Client: The target is flavodoxin from Turicimonas: MKVLVAYSSITGNTEKIGKTIAEAIPNSECVKLPTDKKAEDYDLVFCGFWCDKGVPDNNWKQFYESTGTVPVAVFGTLGGDPHNEGGMRFLQKVKNEIHKSSLLDLRLWQGKVDPKIIEIMTRMSGKPMTEERRLRLEEANKHPDSKDLREAAQWAFEIFKSRQA

The starting nanobody is: QVQLVESGGGSVQAGGSLRLSCAASGVISNLSRLGWFRQAPGKQREFVAAILLRLGIAYYADSVKGRFTITRDNAKNTMYLQMDSLKPEDTAVYYCNANSWIKEYEQKSYWGQGTQVTVSS

Co-folded model of the target and the binder:
Amino acid sequence: MKVLVAYSSITGNTEKIGKTIAEAIPNSECVKLPTDKKAEDYDLVFCGFWCDKGVPDNNWKQFYESTGTVPVAVFGTLGGDPHNEGGMRFLQKVKNEIHKSSLLDLRLWQGKVDPKIIEIMTRMSGKPMTEERRLRLEEANKHPDSKDLREAAQWAFEIFKSRQA
Amino acid sequence: QVQLVESGGGSVQAGGSLRLSCAASGVISNLSRLGWFRQAPGKQREFVAAILLRLGIAYYADSVKGRFTITRDNAKNTMYLQMDSLKPEDTAVYYCNANSWIKEYEQKSYWGQGTQVTVSS
Repeated sequence: MKVLVAYSSITGNTEKIGKTIAEAIPNSECVKLPTDKKAEDYDLVFCGFWCDKGVPDNNWKQFYESTGTVPVAVFGTLGGDPHNEGGMRFLQKVKNEIHKSSLLDLRLWQGKVDPKIIEIMTRMSGKPMTEERRLRLEEANKHPDSKDLREAAQWAFEIFKSRQA
Repeated sequence: QVQLVESGGGSVQAGGSLRLSCAASGVISNLSRLGWFRQAPGKQREFVAAILLRLGIAYYADSVKGRFTITRDNAKNTMYLQMDSLKPEDTAVYYCNANSWIKEYEQKSYWGQGTQVTVSS
């Protein structure tokens, strides 16, 4: 079985997840988007996005639209907790937008927030950076952590296994 | 740039045990995964077990889970596959496999020559 792992990444969040998936999948190829690789040359594709202004990034979108009927599993990173109400709403929105019969699954992990974005949001909010907020941001900025990477490896390996049978 | 040498294959009765070894040499600093595949006559090469070196996680094919154990001796750059409760269906050539990062985004696979495992009824 020939597997491609393709990811779009700016700050390294999605890259960490994508490389971990590539390590977990036997005989996989790994590329950063954009790429000249064609999804039709593979039996299984993992492709990953980062969130650009609240939606999956354009490089990922162009590649995903090119996957046709090839079995595809999608992963992504976002700045917030994917398991809270906002993260669950985002997940459902993306699922609805990208649905097709060859989509096997969509999974999200928390990534580190760009310091420039934090600075802009703080300035625009007019609220000071409290010690409590600073500590929460420090903890959040550990992601993707080793637990996240283990989950991604397991998720990807189970999908790979299910396609072998 | 990576050489893999398997040993420990042989013939055994059903229900018996074997331990395969794979010695890795060459440029091994960028290895990402070590594992075992097998190929029975007339079948495709299939995944058996692997260990992710950075995360320390072991994976197994469903057909061998609970019977096979993959381990690694970092000091000797050697990987082992302990095969217990062997069945005739486990008869195959077993290949050691390694993946290594050779570029920022690119991995390369390396393969041993294979070792025969035969399990008789």

Consultant: Every structure here, and every gain, loss or neutral effect, is a computational estimate rather than a measurement.

Client: Numbering sequentially along each chain, what about binder mutations leucine 55 to asparagine and glutamate 104 to serine?

Consultant: The predicted effect is neutral, so the starting design remains the incumbent. In CDR2, position 55 trades a backbone hydrogen bond to target Arg150 for a bond to Thr20. In CDR3, position 104 escapes the like charge of target Glu15 but loses its bond to Lys19. The pose shifts, and the changes may cancel.

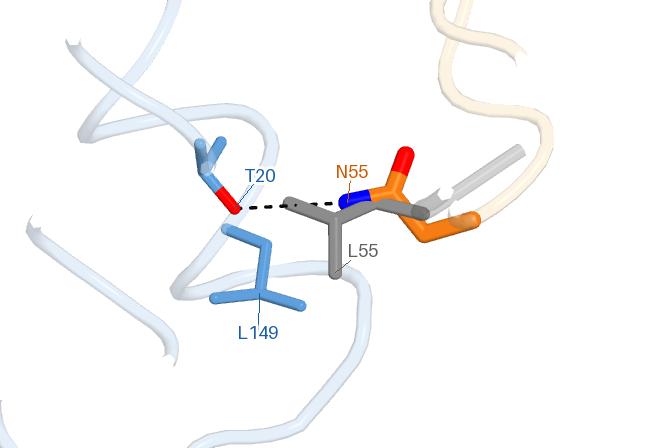
Leucine 55 to asparagine near target Thr20 and Leu149, with the old binder overlaid on the new pose (old side chain gray, new orange, target blue). Each close-up shows one of several predicted models, with close polar atoms joined by dashes; the text counts only contacts that most of the models share.

Client: Tyrosine 59 to isoleucine, with tryptophan 101 to glutamate?

Consultant: Strongly negative, the predictions say. In CDR2, isoleucine keeps target Phe157 and adds Ala24, but gives up Ala153 and Gln154. The CDR3 tryptophan lies against target Lys19, Glu23 and Cys30, whereas glutamate finds no stable partner, perhaps repelled by Glu23. Either mutation could be responsible.

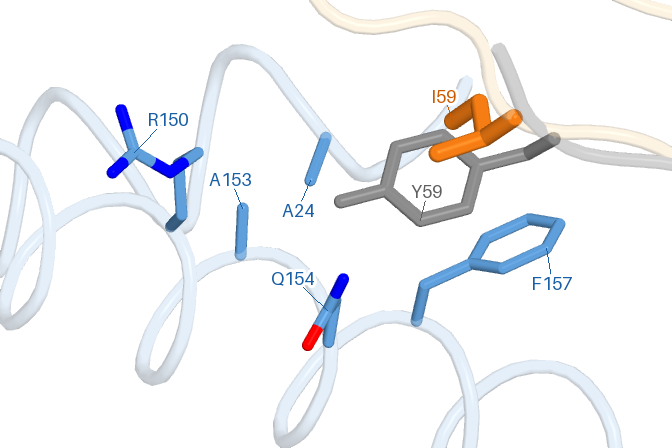
Tyrosine 59 to isoleucine, with target Ala24, Gln154 and Phe157.

Client: Tyrosine 59 to threonine?

Consultant: The predicted effect is positive, making this variant the incumbent. Threonine retains target Phe157 while dropping Ala153 and Gln154, including a hydrogen bond. The ring seems dispensable, but the contacts don't explain the gain.

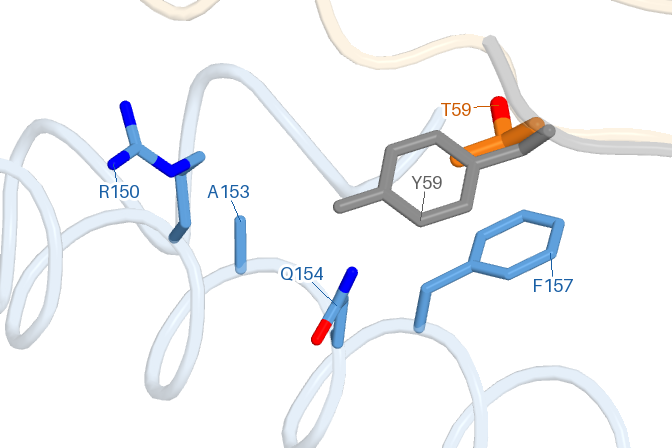
Tyrosine 59 to threonine, with target Ala153, Gln154 and Phe157.

Client: How about isoleucine 57 to leucine?

Consultant: Its predicted effect is neutral, so isoleucine stays. This CDR2 side chain moves from target Arg150 to Gln154, a helical turn away, apparently an even exchange.

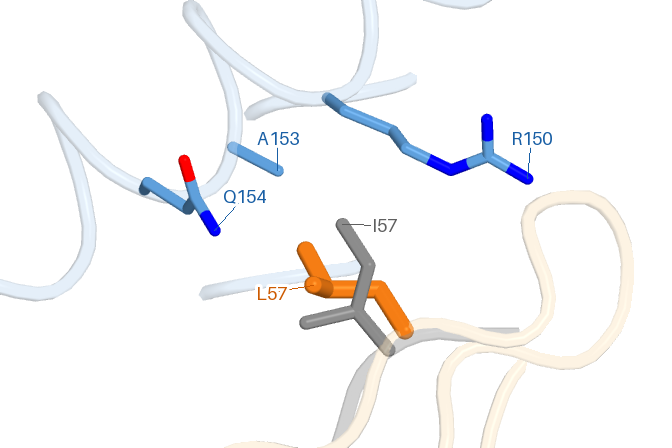
Isoleucine 57 to leucine, with target Arg150 and Gln154.

Client: Glutamine 107 to aspartate?

Consultant: A large negative effect is predicted. The CDR3 glutamine hydrogen-bonds to the backbone of target Ala22, and aspartate's side chain cannot donate such a bond. That cause is tentative, since the variant cannot be placed reliably.

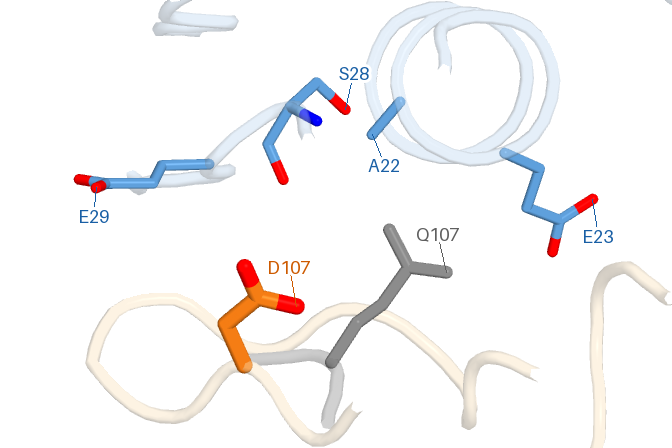
Glutamine 107 to aspartate, overlaid on the earlier pose, near target Ala22 and Glu23.

Client: And tryptophan 101 to leucine?

Consultant: The predicted effect is strongly negative. Leucine only grazes target Glu23, losing tryptophan's hydrogen bond there and its contact with Lys19 and Cys30. Hydrophobicity alone seems a poor substitute for a broad ring carrying a donor.

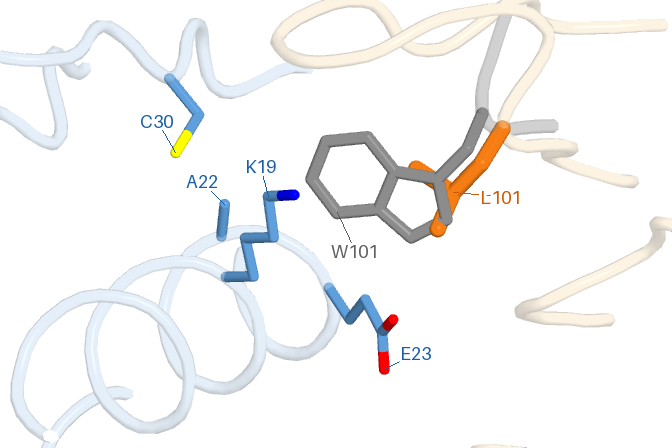
Tryptophan 101 to leucine, with target Lys19, Glu23 and Cys30.

Client: Leucine 52 to arginine?

Consultant: That has a large negative predicted effect. The CDR2 leucine rests on target Ala24, while the variant has no dependable pose. A long, charged side chain probably fits this small nonpolar spot badly.

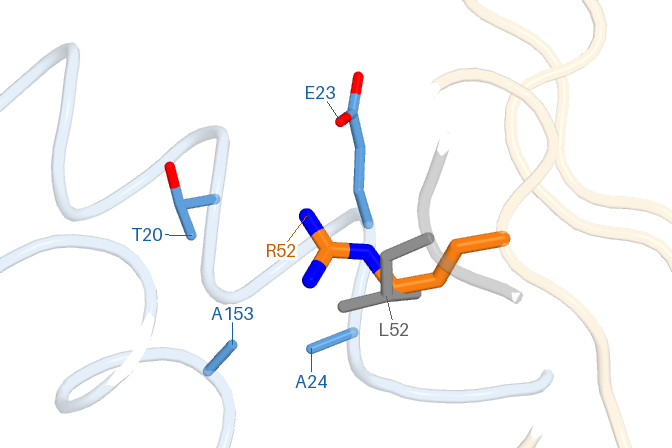
Leucine 52 to arginine, with target Glu23 and Ala24.

Client: What does tyrosine 105 to threonine do?

Consultant: The prediction is neutral, and the incumbent stands. Its CDR3 tyrosine only brushes the target, whereas threonine settles against target Tyr7, Cys30 and Val31. The closer fit brings no evident benefit.

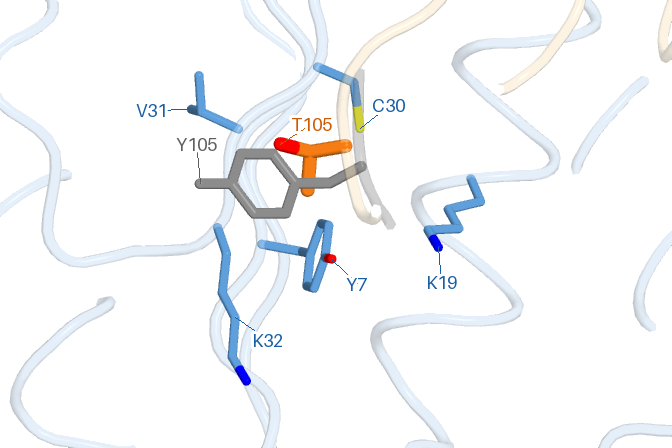
Tyrosine 105 to threonine, with target Tyr7, Cys30 and Val31.

Client: Leucine 55 to serine?

Consultant: Here the predicted effect is sharply negative. Serine keeps target Leu149 but loses Arg150, and binder Arg54 loses its hydrogen bond to target Thr20. Polarity alone is an unlikely cause, since the earlier paired variant tolerates asparagine, which may compensate by reaching Thr20.

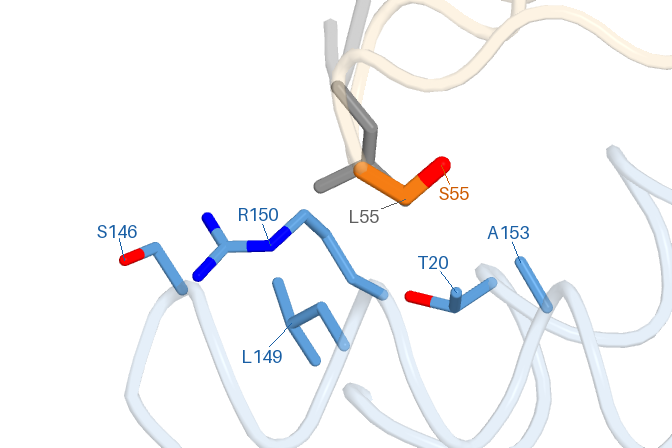
Leucine 55 to serine, with target Thr20, Leu149 and Arg150.

Client: Arginine 54 to tyrosine, plus isoleucine 57 to tryptophan?

Consultant: Their predicted effect is strongly negative, with no trustworthy pose. The CDR2 arginine's salt bridge to target Glu23 and hydrogen bond to Thr20 are removed, and tryptophan may crowd target Arg150. Lost charge and added bulk cannot be separated here.

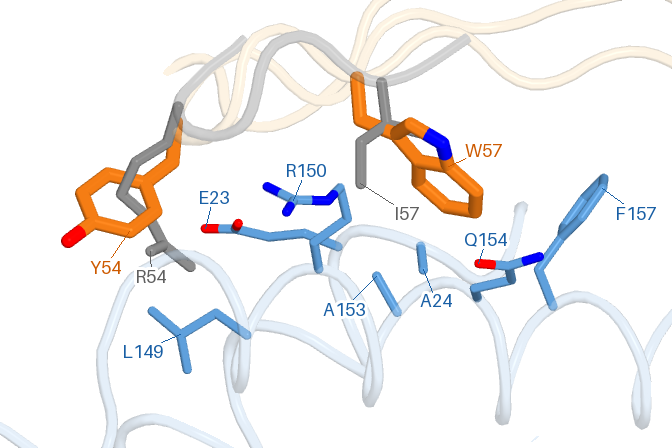
Arginine 54 to tyrosine and isoleucine 57 to tryptophan, with target Glu23 and Arg150.

Client: Leucine 52 to isoleucine, with isoleucine 57 to asparagine?

Consultant: The pair is predicted to be strongly negative. Position 52 keeps target Ala24 and adds Glu23, and position 57 still touches target Arg150, so the contacts leave the drop unexplained.

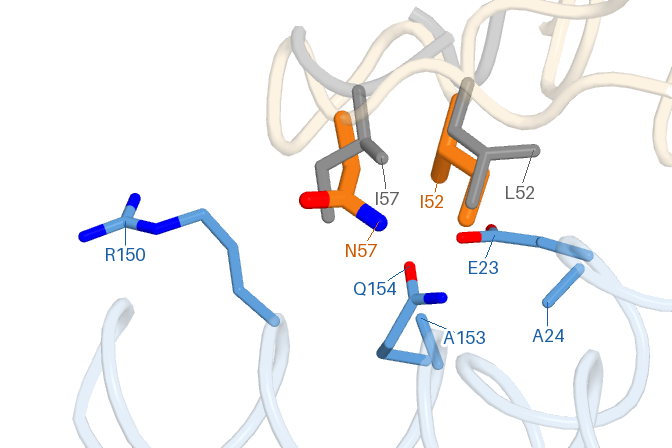
Leucine 52 to isoleucine and isoleucine 57 to asparagine, with target Ala24 and Arg150.

Client: Glutamate 104 to serine and tyrosine 105 to valine?

Consultant: The predicted effect is neutral, and neither is kept. Serine removes the charge near target Glu15 and preserves the bond to Lys19, which uses the binder's backbone. Valine, like the similarly shaped threonine, replaces tyrosine's loose touch with packing against target Tyr7, Cys30 and Val31.

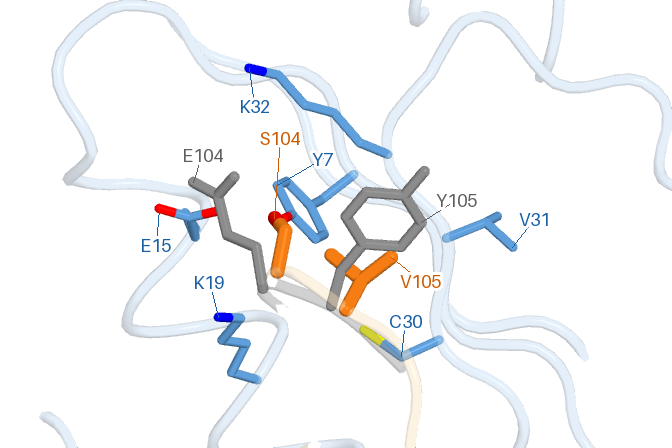
Glutamate 104 to serine and tyrosine 105 to valine, with target Tyr7, Glu15 and Lys19.

Client: Tyrosine 105 to aspartate?

Consultant: Another neutral prediction leaves the incumbent in place. Aspartate gains a hydrogen bond to target Tyr7 and a salt bridge to Lys19, possibly offset by repulsion from Glu15.

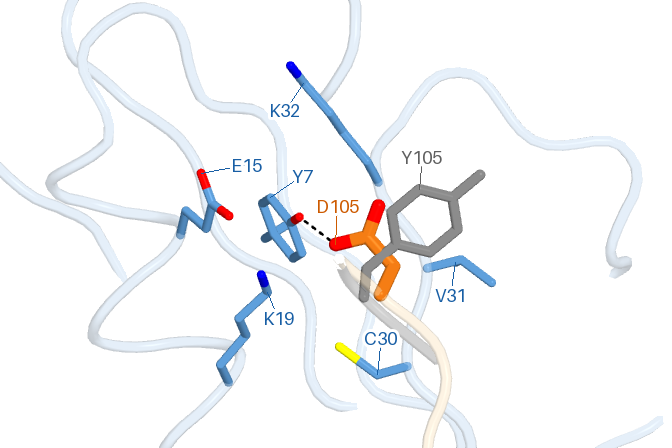
Tyrosine 105 to aspartate, with target Tyr7, Glu15 and Lys19.

Client: Leucine 52 to valine, alongside isoleucine 57 to leucine?

Consultant: Together their predicted effect is neutral, so neither carries forward. Valine holds target Ala24 and adds Glu23, while leucine moves from target Arg150 to Ala153. Tolerance of a branched residue at 52 suggests that the earlier pair suffers from its polar asparagine at 57.

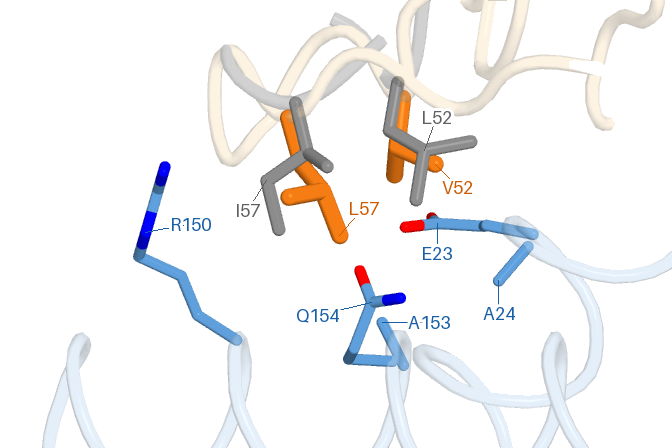
Leucine 52 to valine and isoleucine 57 to leucine, with target Glu23, Ala24 and Ala153.

Client: Isoleucine 57 to leucine, with asparagine 99 to arginine?

Consultant: A positive effect is predicted, and both join the incumbent. In CDR3, asparagine has no lasting target contact, but the longer arginine hydrogen-bonds to the backbone of target Ser28. Binder Arg33 also gains bonds to the backbone of target Ile25 and Pro26. Leucine shifts from target Arg150 to Gln154 but is neutral alone, so the new arginine probably drives the gain.

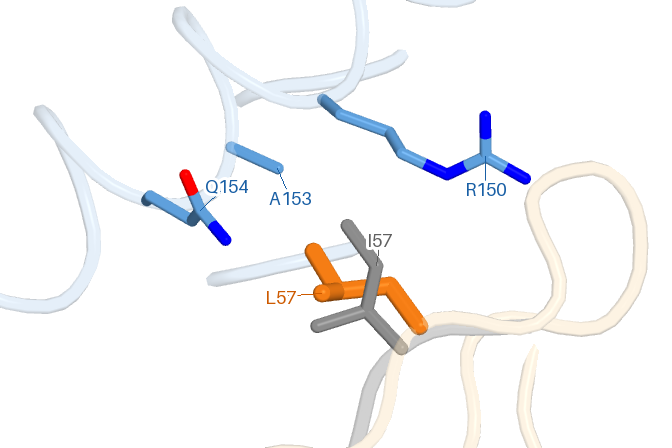
Isoleucine 57 to leucine, with target Arg150, Ala153 and Gln154.

Client: Threonine 59 to histidine and tyrosine 105 to phenylalanine?

Consultant: This variant is predicted to be neutral and is not adopted. Histidine keeps target Phe157 and adds Ala24, Ala153 and a hydrogen bond to Gln154. Phenylalanine exchanges target Tyr7 and Lys32 for Cys30 and Val31. Extra contacts need not improve a design.

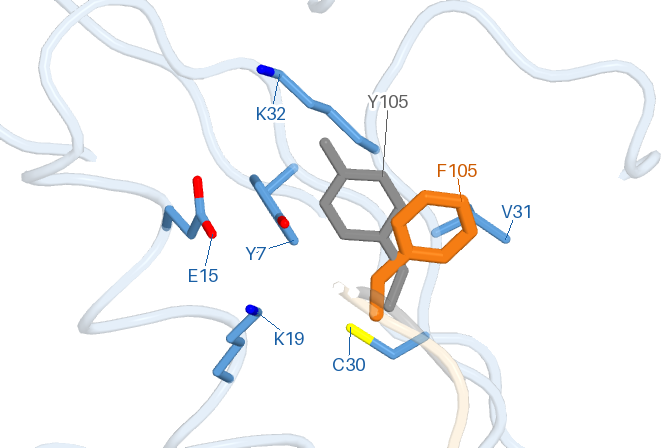
Tyrosine 105 to phenylalanine, with target Tyr7, Cys30, Val31 and Lys32.

Client: Leucine 52 to arginine, with tyrosine 105 to serine?

Consultant: The predicted effect is heavily negative. In the incumbent, leucine meets target Glu23 and Ala24, and tyrosine meets target Tyr7 and Lys32, but the variant's placement is uncertain. Arginine is the likelier cause, being damaging alone.

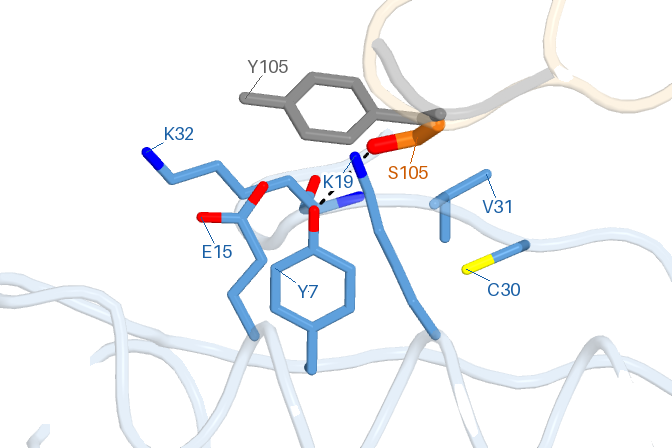
Tyrosine 105 to serine, with target Tyr7 and Lys32.

Client: Threonine 59 to leucine, with tyrosine 105 to threonine?

Consultant: The predicted effect is positive, and this becomes the incumbent. Leucine adds target Ala24 to Phe157, spanning a nonpolar patch. Threonine keeps target Tyr7, trades Lys32 for Cys30 and Val31, and hydrogen-bonds to the Cys30 backbone. Binder Glu104 gains a salt bridge to target Lys32. Threonine 105 alone is neutral in an earlier background, hinting at leucine or the combination.

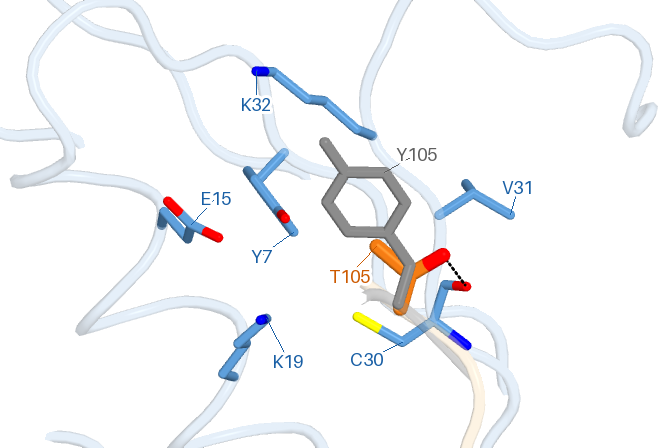
Tyrosine 105 to threonine, with target Tyr7, Cys30, Val31 and Lys32.

Client: Which design is best overall?

Consultant: That incumbent, predicted to be far better than the start, carries Leu57, Leu59, Arg99 and Thr105: QVQLVESGGGSVQAGGSLRLSCAASGVISNLSRLGWFRQAPGKQREFVAAILLRLGLALYADSVKGRFTITRDNAKNTMYLQMDSLKPEDTAVYYCNARSWIKETEQKSYWGQGTQVTVSS

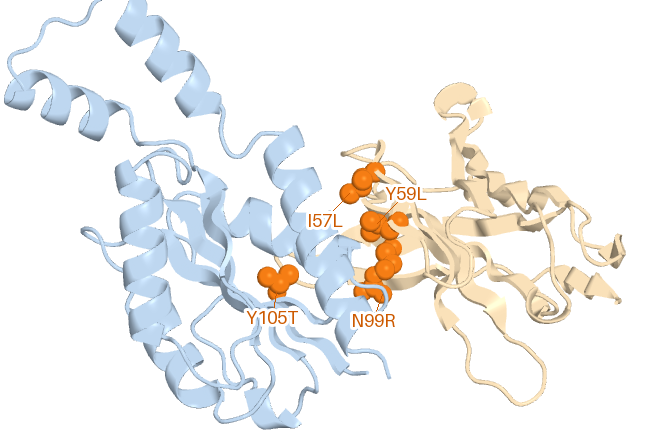
The final complex, with target pale blue, binder pale orange and side chains differing from the start as orange spheres.

Client: What does this target want from a binder?

Consultant: The predictions favor surrounding target Glu23 with the binder's broad Trp101 and positive Arg54, while binder Arg33 bonds to the nearby backbone. They favor medium aliphatic side chains at binder positions 52, 55, 57 and 59, against target Ala24 and the helix bearing Leu149 to Phe157. The binder's framework Phe37 and Phe47, never varied, cover target Pro26.

They also favor arginine at binder position 99 and glutamine over aspartate at 107, though neither holds a steady contact in the final complex. Position 105 is permissive, with threonine fitting well. They disfavor arginine at 52, serine at 55 and shrinking 101, and, less certainly, tyrosine at 54 or asparagine or tryptophan at 57.